Student: The target is dynein light chain from Digenea, possibly just one domain of it.
Target sequence: MDRSYGRALRSMNDRVNTCIVKCVDMSEEMQQEAIAVSTTALQEYNIEKDIAKYIKKEFDKQYGPPWHCIVGRNYGSYVTHEVNHFIYFYSGQTAILLFRSG
Starting minibinder: ELRPTWINEFSSGNVKVSYVTDDDTYDIRFQRLPGGRIRVEATDDNGRTASRTVDISDLRKFRIDLDNLKIFIIPDKDDSHDVIRVFAVRSDQ

Backbone model:
């Protein structure tokens, strides 16, 4: 099994990331980008701080600062954000809050 | 052009989040203490730490200023749930 090409038992390919959007005030295009950027961050980093830094920096680059990103588990929030620039979602057990507020 | 938005979420234990803004990164921890108190501690990337202990029985919206970060603690509508809502607002005043 572990020596066979063509048998897809690589553990990376066996994982399914469940993404559940809990609250959004954001265009569909930007929402899909937030999910994609966050998926990449979760694949590349294990520490919540590094995940949040990656997401925030990527959104500053693509959409202009100032973005704020909060990463953790089982937290609530009350934030003031620009209209159409807010998303809160889960990827697996990780809760990601991403919003712009300048 | 600005909108306040609530996210209701429940936690039965200690809460830890990482909050990243332009100038700062904060690790923020909320720890339940005996006697209905909560310790809130924020640590930046330079190792500077600010903390405060608040009495949850004083059930008002409570703000803790850590540099340019304002943290609001809003008790659950039903206090019997023993949950802490994490609440962070960047001050732009």
């Amino acid at each position: 099994m572990d020596r066979s090409y063509g048998r897809a038992l690589r553990s990376m390919n066996d994982r399914v990331n469940t993404c559940i959007v809990k609250c959004v005030d954001m265009s569909e295009e930007m929402q899909q980008e937030a999910i994609a950027v966050s998926t990449t961050a979760l694949q590349e980093y294990n520490i919540e701080k590094d995940i949040a830094k990656y997401i925030k920096k990527e959104f500053d680059k693509q959409y202009g600062p100032p973005w704020h990103c909060i990463v953790g588990r089982n937290y609530g929030s009350y934030v003031t954000h620009e209209v159409n620039h807010f998303i809160y979602f889960y990827s697996g057990q990780t809760a990601i809050l991403l919003f712009r507020s300048g | 052009e600005l909108r306040p938005t609530w996210i209701n979420e429940f936690s039965s234990g200690n809460v830890k989040v990482s909050y990243v803004t332009d100038d700062d990164t904060y690790d923020i921890r909320f720890q339940r203490l005996p006697g209905g108190r909560i310790r809130v501690e924020a640590t930046d990337d330079n190792g500077r730490t600010a903390s405060r202990t608040v009495d949850i029985s004083d059930l008002r919206k409570f703000r803790i200023d850590l540099d340019n970060l304002k943290i609001f603690i809003i008790p659950d509508k039903d206090d019997s749930h023993d949950v802490i809502r994490v609440f962070a607002v960047r001050s732009d005043q």

Tutor: All structures and effects on binding here are presumably reasonable computed guesses, and none is measured.

Student: Before I put I7N with Y19I on the order sheet, do they hurt binding?

Tutor: Yes, predicted binding suffers badly. Binder I7 rests against target F86 and Y88, while binder Y19 touches target I70 and hydrogen-bonds to H68. The variant cannot be placed reliably, so its contacts are unknown. Polar asparagine plausibly suits that aromatic patch poorly, but either mutation could be responsible.

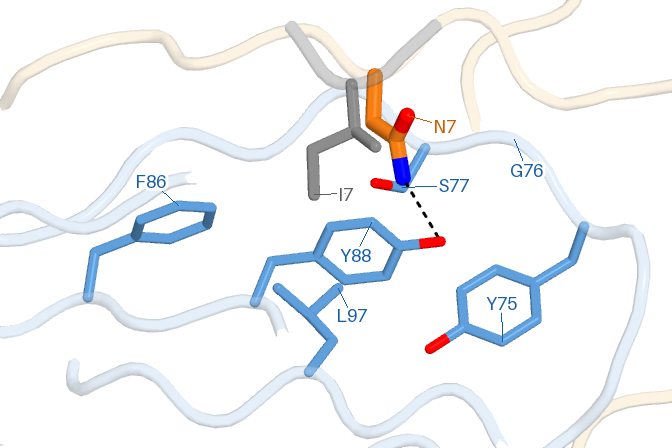
I7N with target S77, F86 and Y88, showing the old side chain in gray, the new in orange and target residues in blue. Only one of the repeated predictions is pictured each time, with dashes for its possible hydrogen bonds; the description keeps to bonds found in a majority of the models.

Student: If I introduce I7M and D22E, does binding go down?

Tutor: Yes, it is predicted to drop, again with an uncertain placement. Binder D22 forms a salt bridge with target K56 but also lies near the negative D60. Both mutations keep their chemical class while lengthening the side chain, so shape may matter.

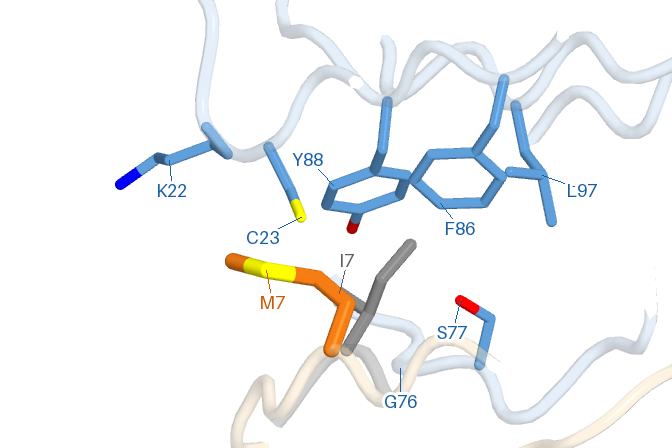
I7M with target C23, F86 and Y88.

Student: Would N14D with R85F give me a better binder than I have now?

Tutor: Yes, a better one in the prediction, and it becomes the current lead. Binder position 14 has no steady contact before or after. Binder R85 had none either, but F85 makes a backbone hydrogen bond with target G76. Nearby, binder V86 gains contact with target Y78, and binder F87 with target Y75. That strand may sit better, though neither mutation is isolated.

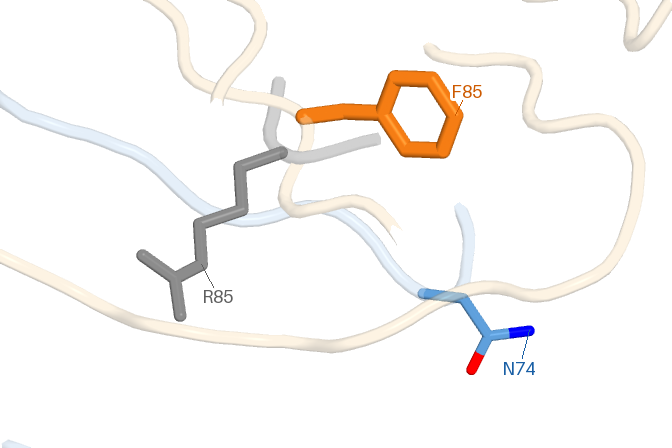
R85F with target N74.

Student: Does the L2I and I7F variant represent an improvement?

Tutor: No, a predicted regression. Binder I2 keeps leucine's contact with target T80 but loses E82. Binder F7 retains target Y88 and reaches K22 and C23, but leaves F86. The ring may fit that patch less well than isoleucine.

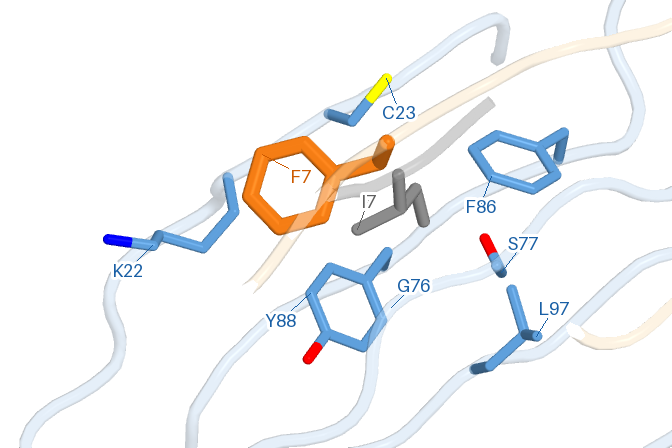
I7F with target K22, C23, F86 and Y88.

Student: Evaluate R3M with V86T against the current lead.

Tutor: It probably underperforms. Binder M3 still touches target H81 and V83, but being uncharged, it loses arginine's salt bridge to D25. The more polar binder T86 keeps target S77 and loses Y78. New contacts elsewhere apparently don't compensate.

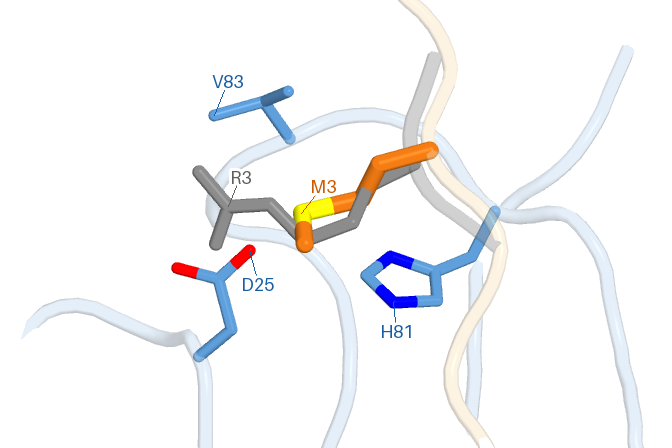
R3M with target D25, H81 and V83.

Student: Before I order S18L with R90N, do they hurt binding?

Tutor: Yes, severely, the model suggests. Binder S18 hydrogen-bonds to the backbone of target K49, which leucine's side chain cannot do. Binder D27 also loses its salt bridge to that lysine, and binder T25 loses target K53. Binder position 90 has no steady contact either way, so I suspect S18L.

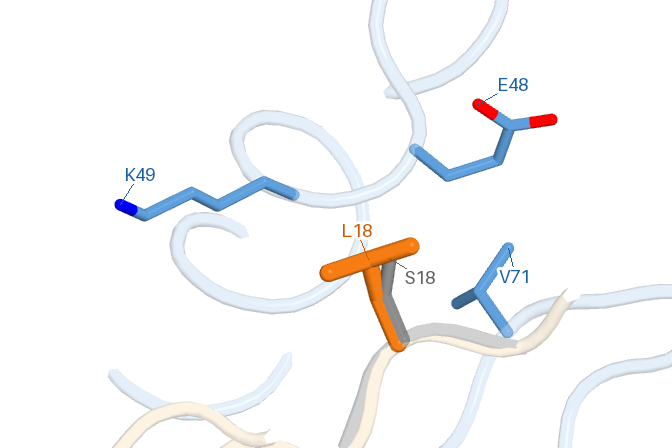
S18L with target E48, K49 and V71.

Student: With P4A and Y19F, does binding go down?

Tutor: No, it is predicted to hold steady, and the current lead stays. Binder A4 touches target Y78 as proline did. Binder F19 keeps target I70 but, lacking a hydroxyl, loses the hydrogen bond to H68. Binder K16 also loses its salt bridge to target E48. Neither bond looks indispensable here.

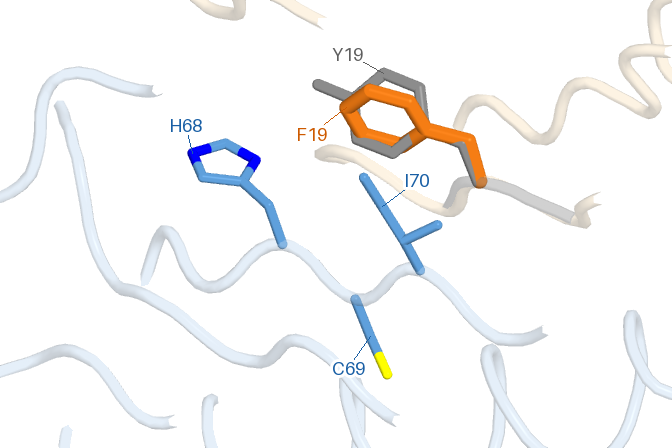
Y19F with target H68 and I70.

Student: Would ordering S18D with D22Y get me a better binder?

Tutor: No, a much worse one by prediction, with no trustworthy placement. Aspartate would put negative charge beside target E48 where the small binder S18 fits, and tyrosine gives up binder D22's salt bridge to target K56. Either could contribute.

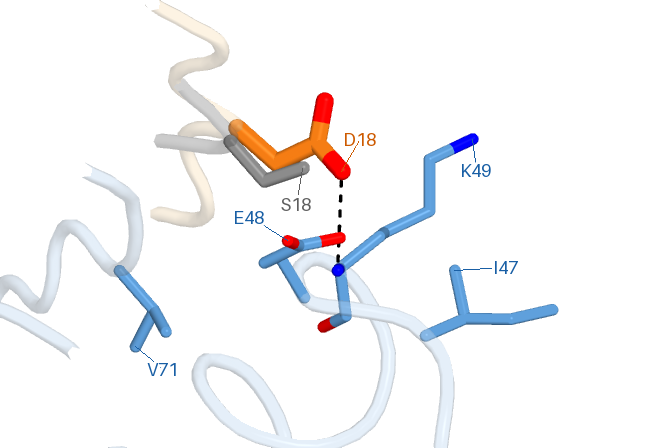
S18D with target E48, K49 and V71.

Student: Is V15G with V17L an improvement?

Tutor: Yes, a predicted improvement, and this is now the current lead. Binder position 15 only grazes the target before and after. Binder L17 keeps valine's hydrophobic contacts with target I70 and Y75, though not G72. Binder S11 and D14 now engage target N74, and binder E9 gains contact with target Y90, while two contacts elsewhere go. Glycine's flexibility may let this turn settle, but leucine could equally be helping.

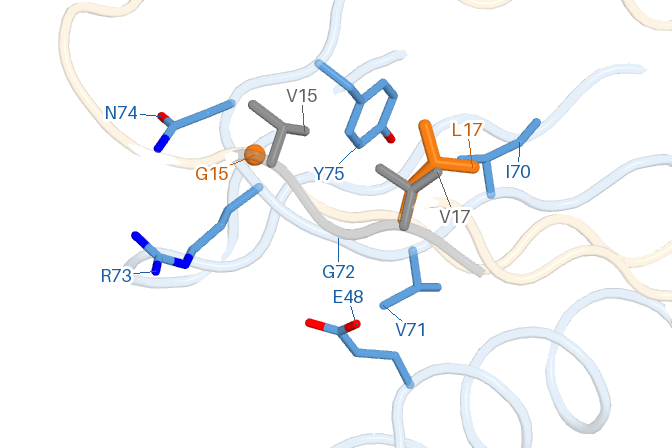
V17L and V15G with target I70, R73, N74 and Y75.

Student: How does E9G with D22P compare with the current lead?

Tutor: It probably does worse. Binder E9 lies against target N74 and Y75 and hydrogen-bonds to Y90, whereas glycine hardly reaches the surface. Binder P22 trades the salt bridge with target K56 for contacts with P66 and H68. Both lose a polar interaction, which may explain the decline.

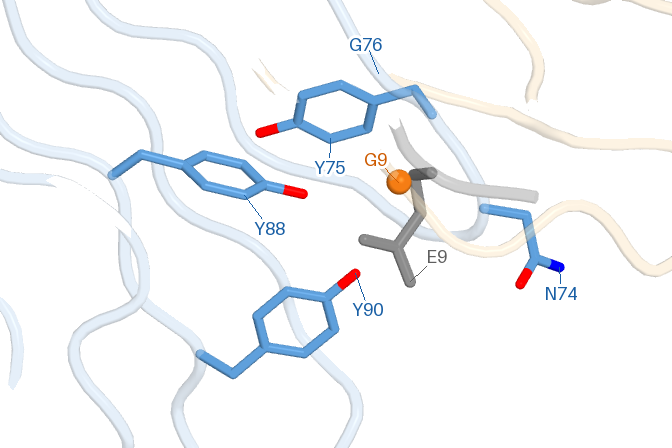
E9G with target N74, Y75 and Y90.

Student: Before S11T and F87L go on the order sheet, do they hurt binding?

Tutor: Yes, predicted binding suffers greatly. Binder T11 touches target N74 just as serine did. Binder F87 spreads over target I70, Y75, G76, S77, V79 and L97, but leucine lies against only I70, although the backbone hydrogen bonds survive. Underfilling this largely hydrophobic site is the likely cost.

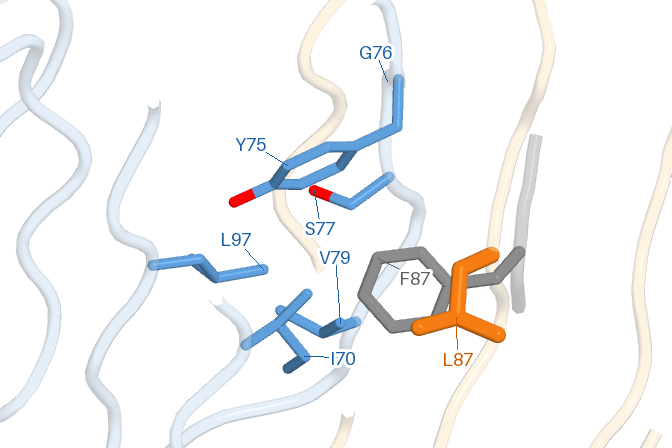
F87L with target I70, Y75, V79 and L97.

Student: If I introduce R3M with T5S, does binding fall?

Tutor: Yes, steeply in the model. Binder M3 again forfeits the salt bridge to target D25. Binder S5 keeps threonine's hydrogen bonds to target V79 and H81 and its contact with F86, yet binder I7 loses target C23 and binder E9 loses some contact with target Y90. Threonine favors strands more than serine does, so this strand may loosen.

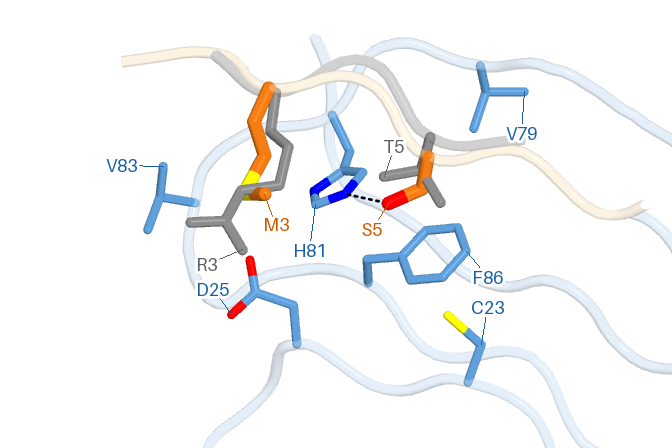
R3M and T5S with target D25, V79, H81 and F86.

Student: Would K16Q with Y19W give me a better binder?

Tutor: No, it is expected to be worse. Binder Q16 replaces lysine's salt bridge to target E48 with a neutral hydrogen bond. Binder W19 keeps tyrosine's contacts with target H68 and I70. That bridge vanished earlier without evident cost, so the contacts don't fully explain this.

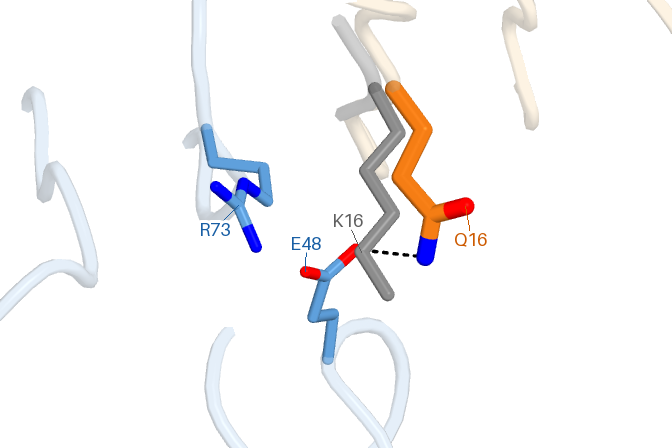
K16Q with target E48 and R73.

Student: Does S18R with V20Q represent an improvement?

Tutor: No, a large predicted regression, with no dependable pose. Binder V20 nestles against target A52, K53 and K56, where glutamine would be longer and more polar. Arginine would bring bulk and positive charge beside target K49. Every replacement of binder S18 so far is larger, suggesting limited room, though each comes with another mutation.

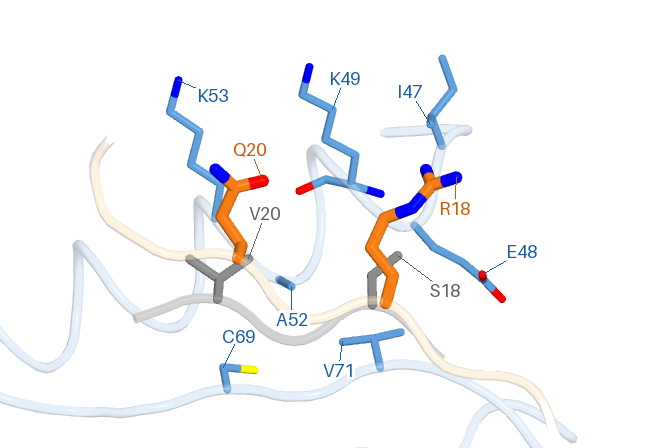
V20Q and S18R with target E48, K49, A52 and K53.

Student: Evaluate E1N with I7L against the current lead.

Tutor: It probably falls far short. Binder N1 keeps the backbone hydrogen bond to target V83 but loses its other contact there. Binder L7 touches target C23, F86 and Y88 like isoleucine, yet binder F87 loses contact with target V79 and a backbone bond to G76. Different branching might shift the fit, but these changes hardly explain so large a drop.

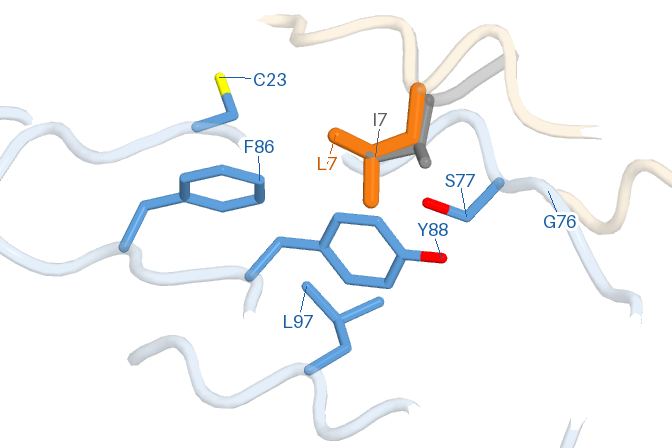
I7L with target C23, F86 and Y88.

Student: Before I order F85Y with Q93E, do they hurt binding?

Tutor: No, they are predicted to help, making this the current lead. Binder Y85 keeps phenylalanine's backbone bond to target G76. Binder Q93 brushed target G102, and glutamate has no steady contact. No new contact accounts for the gain.

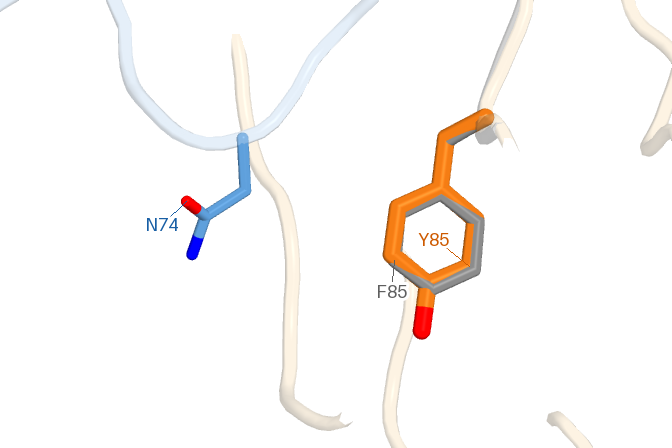
F85Y with target N74.

Student: If I introduce E9P and F10P, does binding go down?

Tutor: Yes, predicted binding drops sharply. Binder P9 touches target Y75 and G76 but loses glutamate's hydrogen bond to Y90. Binder P10 touches that tyrosine, whereas F10 had no steady contact. Prolines lack the backbone NH used in strand pairing, so two together probably distort the strand.

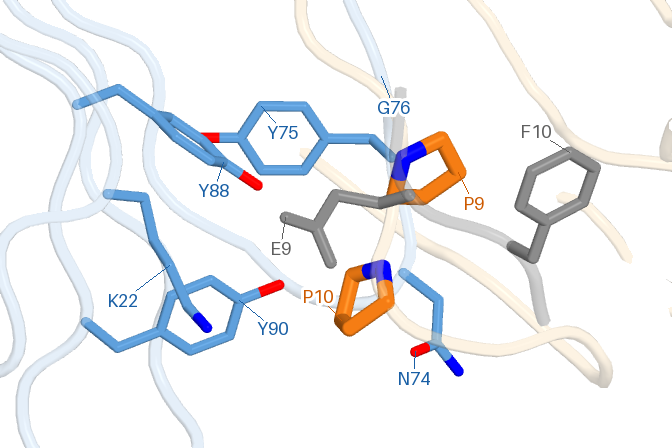
E9P and F10P with target Y75, G76 and Y90.

Student: Which design is best overall, and what does this target want?

Tutor: The best carries N14D, V15G, V17L, R85Y and Q93E. It is predicted to bind far better than the starting design, with a confidently modelled interface.
Final sequence: ELRPTWINEFSSGDGKLSYVTDDDTYDIRFQRLPGGRIRVEATDDNGRTASRTVDISDLRKFRIDLDNLKIFIIPDKDDSHDVIYVFAVRSDE

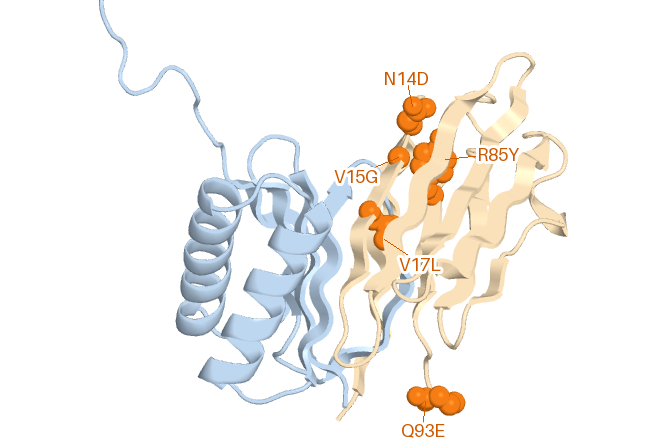
The final complex, with the target pale blue, the binder pale orange and side chains that differ from the start as orange spheres.

Tutor: The predictions favor three binder strands making backbone hydrogen bonds to the target: residues 3 to 7 along target S77 to H81, residues 16 to 20 along target C69 to R73, and residues 85 to 89 along target G76 to Y78.

Since mutations come in pairs, side-chain preferences are inferences. For hydrophobic fit, the predictions favor binder I7 against target F86 and Y88, the large ring of binder F87 against target I70, V79 and L97, and compact binder V20 against target A52. For polar contacts, they favor small binder S18 at target K49, binder T5 at target H81, binder E9 at target Y90, and salt bridges from binder R3 to target D25 and binder D22 to target K56. Binder position 19 tolerates tyrosine or phenylalanine, while gains accompany an aromatic at 85, glycine at 15 and leucine at 17.

On the binder, the predictions argue against replacing I7, enlarging S18, shrinking F87, removing the charges at 3 and 22, or putting prolines at 9 and 10.